User: A phenylalanine flanked by other hydrophobic side chains sits on a strand of methylthioribose kinase, the target here. How does this 68-residue minibinder engage the surface around it?

Target: MAHYQHAPQHTVKIHHFDPELAVMVMEDLSDHRIWRGELINNVYYPQAASQLGEYLAQALFHTSDFYLHPHEKKAQVARFINPEMCEITEDLFFNDPYQVHERNNYPAELEAEVAALRDDASLRLAVASLKHRFFSHAEALLHGDIHSGSIFVAEDSFKAIDAEFGYFGPIGFDIGTAIGNLLLNYCGLPGHLGIRDAAAAREQRLHDIQSLWNTFAERFQSLAAEKTRDAALAYPGYACAFLKKVWNDAIGFCGTELIRRSIGLSHVADIETIQDEAMRHECLRHAIALGKALIVIADRIDSVEELVARVRQYS

Starting binder: MKFDLFKTEYQGEKWLLMARKSLVDAMADDDEVAAAVRSVTKKDDGSMDVSQITVTKLDIQQESGYGF

Advisor: The binder's L5 and L16 rest on that residue, target F152. Its second strand pairs with the target backbone at A22, M24 and M26, and its tail reaches target D145 and I88. All structures and outcomes here are model predictions, so experiments might show something different. Each round is compared with the template, the best design so far.

User: Binder Q62 touches target I34 and I161 and hydrogen-bonds to the G149 backbone, while S64 grazes target D145 and H147. What do Q62Y and S64L do?

Advisor: The pair scores level with the template, which stays. Y62 lies against target S150, F152 and I161, and L64 makes little contact. The new packing may just offset the lost hydrogen bond.

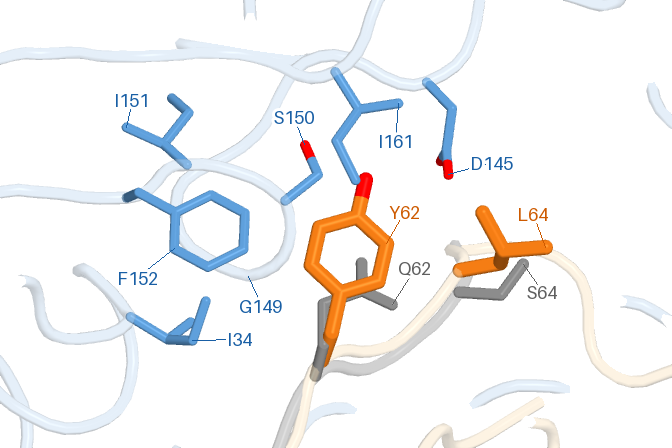
Q62Y and S64L near target I34, D145, F152 and I161, with old side chains gray, new ones orange and target residues blue. Each close-up shows one of several predicted models, with close polar atoms joined by dashes; the text follows the consensus of the predictions, so the two can differ.

User: D44, on the binder's second helix, has no stable partner. What about D44V?

Advisor: This replacement is predicted to strengthen binding greatly, and it enters the template. V44 meets target H15 and V25, and binder K43 now reaches target H16. Valine probably suits this largely nonpolar patch, where a carboxylate would be costly to bury.

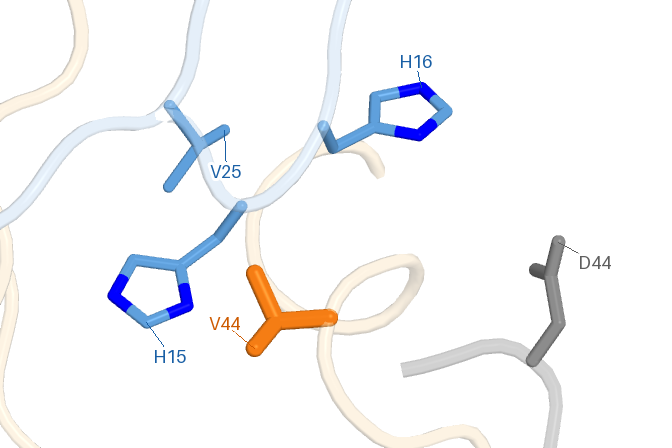
D44V beside target H15, H16 and V25, with the old binder laid onto the new pose.

User: Binder M18 pairs with the target's M24 backbone and touches M26 and I161, while I60 brushes target I34. How do M18Q and I60Q fare?

Advisor: The variant is expected to be a stronger binder and becomes the template. Q18 keeps the strand pairing. Q60 hydrogen-bonds to target R33 and the H32 and I34 backbones, and binder D59 gains a salt bridge to R33. That polar network may explain the gain, though neither replacement is tested alone.

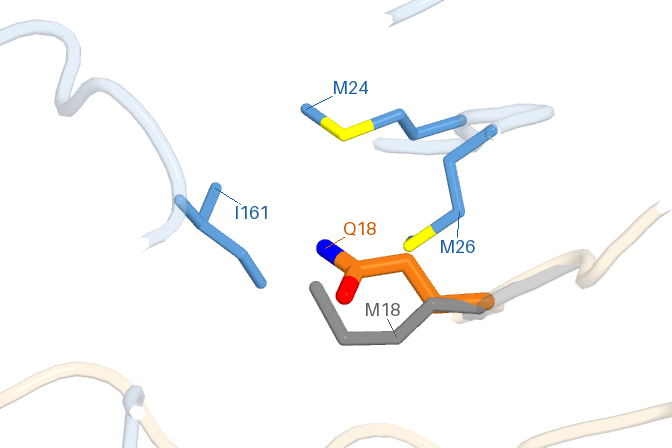
M18Q with target M24, M26 and I161.

User: Binder W15 lies on target H15 and V25. What happens with W15Y?

Advisor: Predicted binding is about the same, so W15 stays. Tyrosine covers the same residues, suggesting that a smaller aromatic ring is enough.

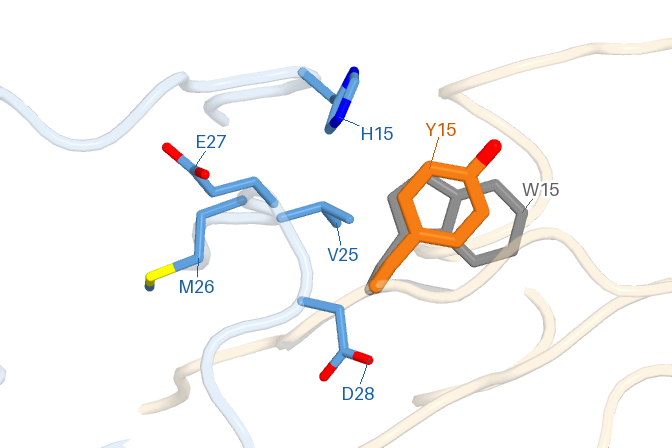
W15Y beside target H15 and V25.

User: The backbone of binder G65 hydrogen-bonds to target D145, H147 and R260. And G65N?

Advisor: It scores below the template. N65 holds only D145, and neighboring Y66 loses target T89, F93 and G144. Glycine probably allows a close backbone fit that a side chain disturbs.

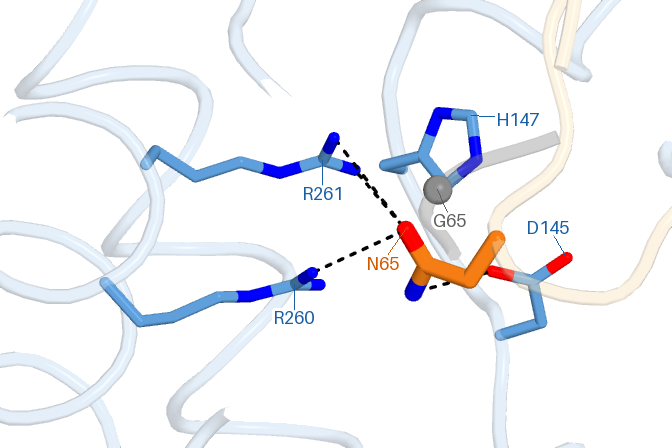
G65N among target D145, H147, R260 and R261.

User: In the binder's second strand, L17 contacts target V23 and V25, and A19 skims A22 and V23. What comes of L17P with A19G?

Advisor: This is expected to be a much weaker binder. No reliable pose emerges, so its contacts are unknown. Proline lacks a backbone NH and glycine is very flexible, so either could destabilize the pairing strand.

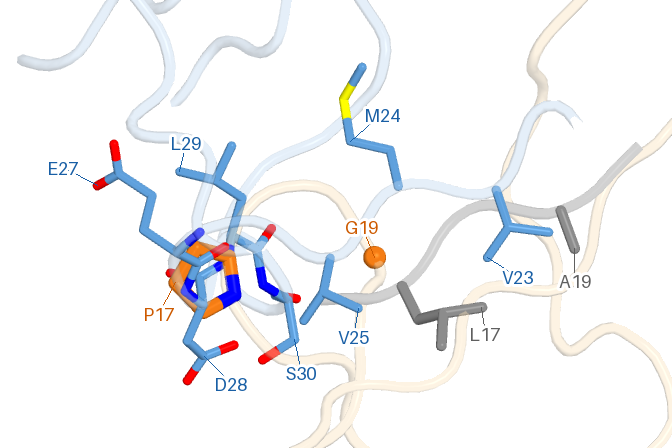
L17P and A19G near target V23, M24 and V25, with the variant laid onto the earlier pose.

User: Binder F3 grazes target A22. Y66 nestles among target I88, T89, L92 and F93, hydrogen-bonding to T89 and the G144 backbone. What about F3V and Y66E?

Advisor: Together they are predicted to weaken binding. V3 has no lasting contact, and E66 only brushes target D145, R261 and S266. Removing a ring from a mostly hydrophobic pocket is the likelier cause, although F3V may contribute.

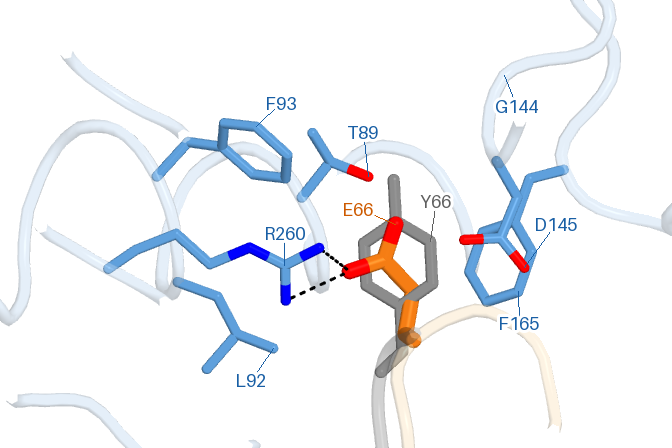
Y66E with target T89, L92, F93, G144 and D145.

User: Binder E63 forms a salt bridge with target R36 and backbone hydrogen bonds to H147 and G149. How does E63D do alongside F3Y, at the position grazing target A22?

Advisor: This round scores below the template. Y3 settles against A22, but D63 loses the salt bridge and both hydrogen bonds. Aspartate may be too short to reach R36 while the backbone stays in place.

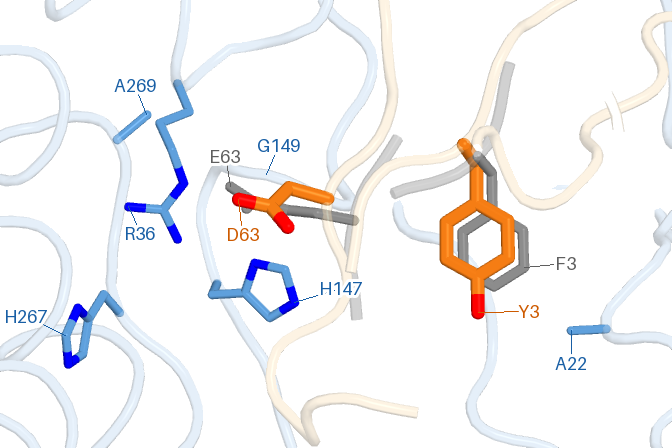
E63D and F3Y with target A22, R36, H147 and G149.

User: Binder L16 and Q18 pair with target M26 and M24, and L16 also touches L29 and F152. What do L16M and Q18M change?

Advisor: Predicted binding hardly moves, and the template stands. Both keep their backbone pairing, while M16 adds target S30 and M18 adds I161. Since methionine returns at 18 without evident cost, the earlier gain may owe more to Q60.

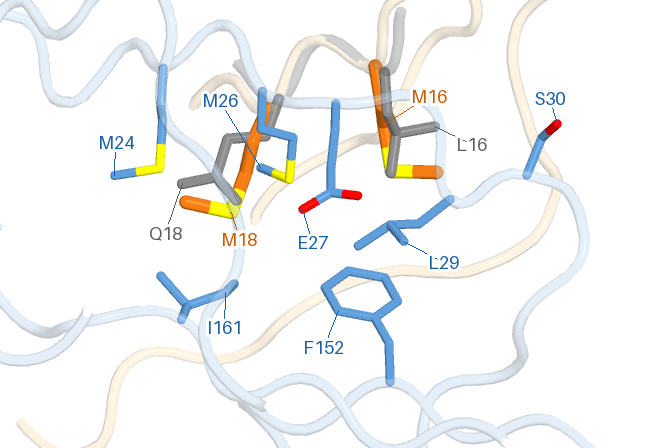
L16M and Q18M along target M24, M26, L29 and F152.

User: Binder Q62 now sits against target I34, S150 and I161. What does Q62L do?

Advisor: It is predicted to strengthen binding and is carried forward. L62 keeps those contacts and adds target F152. Leucine seems to fit this hydrophobic patch well. Tyrosine also reaches F152 but misses I34, although it comes with S64L on an earlier template.

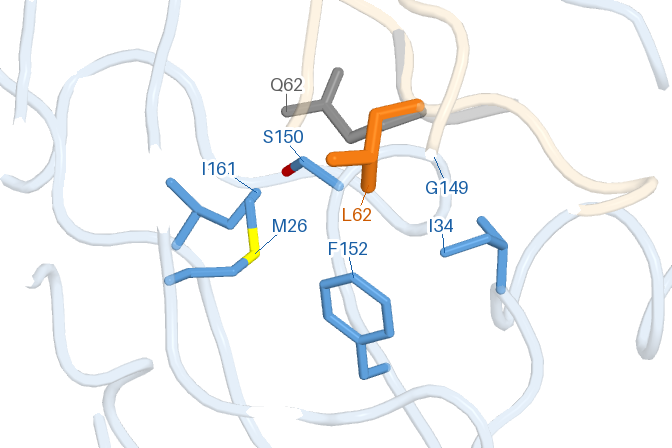
Q62L among target I34, S150, F152 and I161.

User: Binder V40 leans on target V23. How does V40E compare?

Advisor: It scores about even with the template and is not kept. E40 still touches V23, and the like charge of nearby target D18 brings no apparent penalty, perhaps because the carboxylate stays in water.

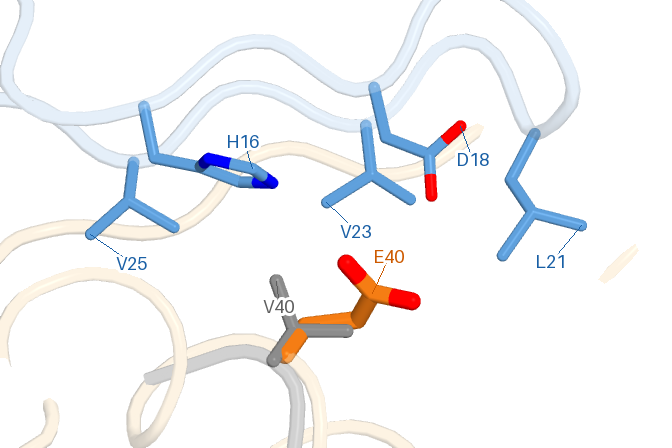
V40E near target D18 and V23.

User: Binder R20 touches target A22, and F68 touches M85 and I88. What about R20P with F68N?

Advisor: The result is expected to be a stronger binder, and both replacements join the template. P20 stays on A22, while N68 shifts to target L265. These contacts do not clearly explain the gain, and neither replacement can be credited alone.

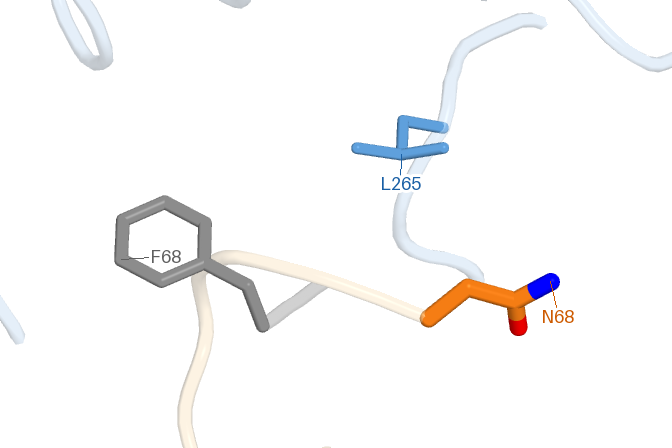
F68N beside target L265, with the old binder laid onto the new pose.

User: Binder W15 covers target H15 and V25, and L17 covers V23 and V25. What follows from W15H and L17G?

Advisor: The pair scores far below the template. The new histidine keeps both of tryptophan's partners, but G17 scarcely meets the target. Losing leucine's packing and loosening the strand probably both hurt, though the histidine may share the blame.

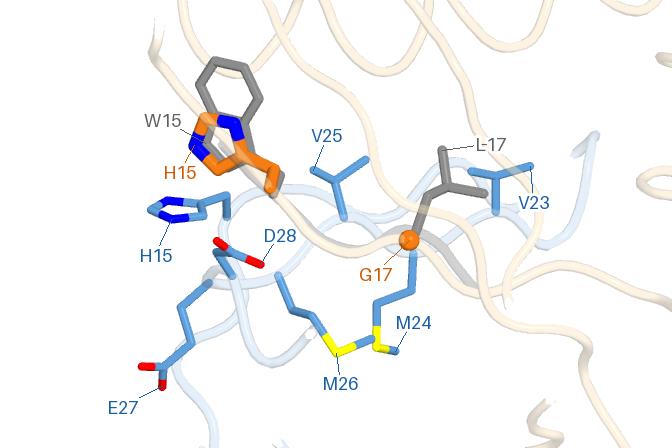
W15H and L17G opposite target H15, V23 and V25.

User: Binder L5 now only brushes target F152, and L23 lightly touches L21 and V23. And L5P with L23N?

Advisor: They are predicted to weaken binding sharply. P5 has no stable contact, while N23 hydrogen-bonds to the target's L21 backbone. With so little direct contact at stake, the damage may lie in the binder's fold, for instance from proline in its first strand.

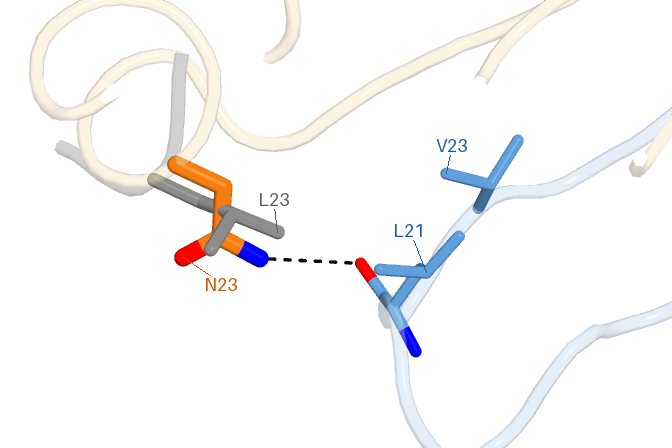
L23N beside target L21 and V23.

User: Binder E63 holds target R36, H147 and G149, and S64 sits loosely by D145 and H147. How do E63R and S64Q fare?

Advisor: A weaker binder is expected. R63 finds no steady partner, Q64 hydrogen-bonds to target N41, and binder G65 loses its bonds to target H147, R260 and S266. A positive charge facing R36 plausibly pushes the tail out of place.

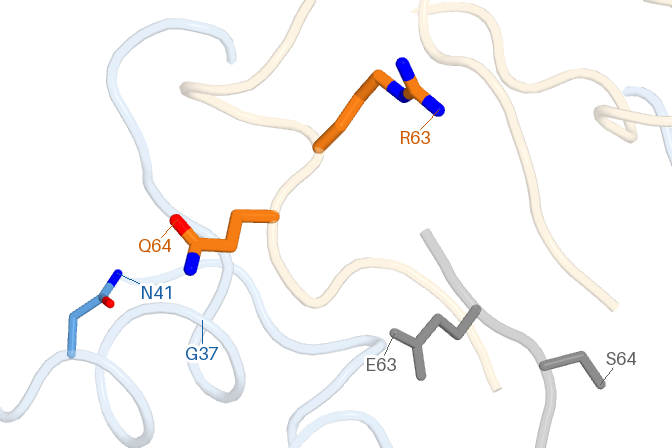
E63R and S64Q near target G37 and N41, with the old binder laid onto the new pose.

User: With binder W15 on target H15 and V25, and L23 skimming L21 and V23, what do W15I and L23Y do?

Advisor: This variant scores below the template. I15 keeps V25 but loses target H15, and Y23 rests on L21. An aromatic ring may be needed to span both partners, though L23Y could also matter.

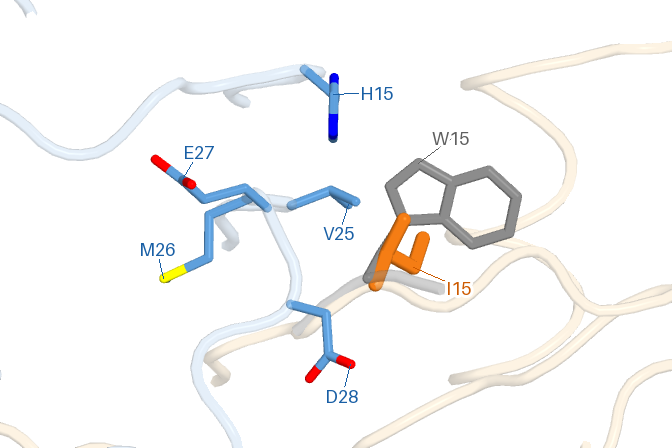
W15I beside target H15 and V25.

User: Which design comes out best, and what does this target want from a binder?

Advisor: The best carries M18Q, R20P, D44V, I60Q, Q62L and F68N, and it is expected to be a much stronger binder than the start.

Final binder: MKFDLFKTEYQGEKWLLQAPKSLVDAMADDDEVAAAVRSVTKKVDGSMDVSQITVTKLDQQLESGYGN

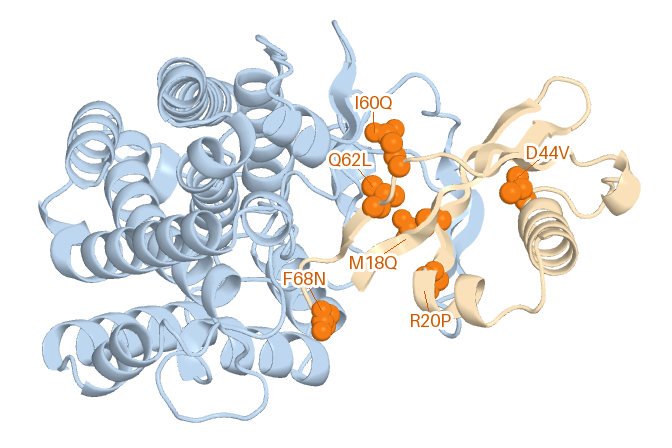
The final complex, with the target pale blue, the binder pale orange and side chains that differ from the start as orange spheres.

The predictions favor an intact binder strand paired with target M24 and M26, with an aromatic residue at 15, leucine or methionine at 16 and leucine at 17. Two aliphatic side chains each help on their own: V44 against target H15 and V25, and L62 against target I34, F152 and I161.

Elsewhere they favor matched polar groups, though this evidence comes from paired replacements: binder Q60 beside target R33, and E63 facing target R36. In the tail they prefer glycine at 65 and tyrosine at 66, which fills the pocket by target L92 and F93.

They disfavor aspartate at 44 and asparagine at 65, along with variants that shorten or reverse the charge of E63, put an acid at 66, or place proline at 5 or proline or glycine at 17. Proline is accommodated at 20, at the edge of the paired stretch.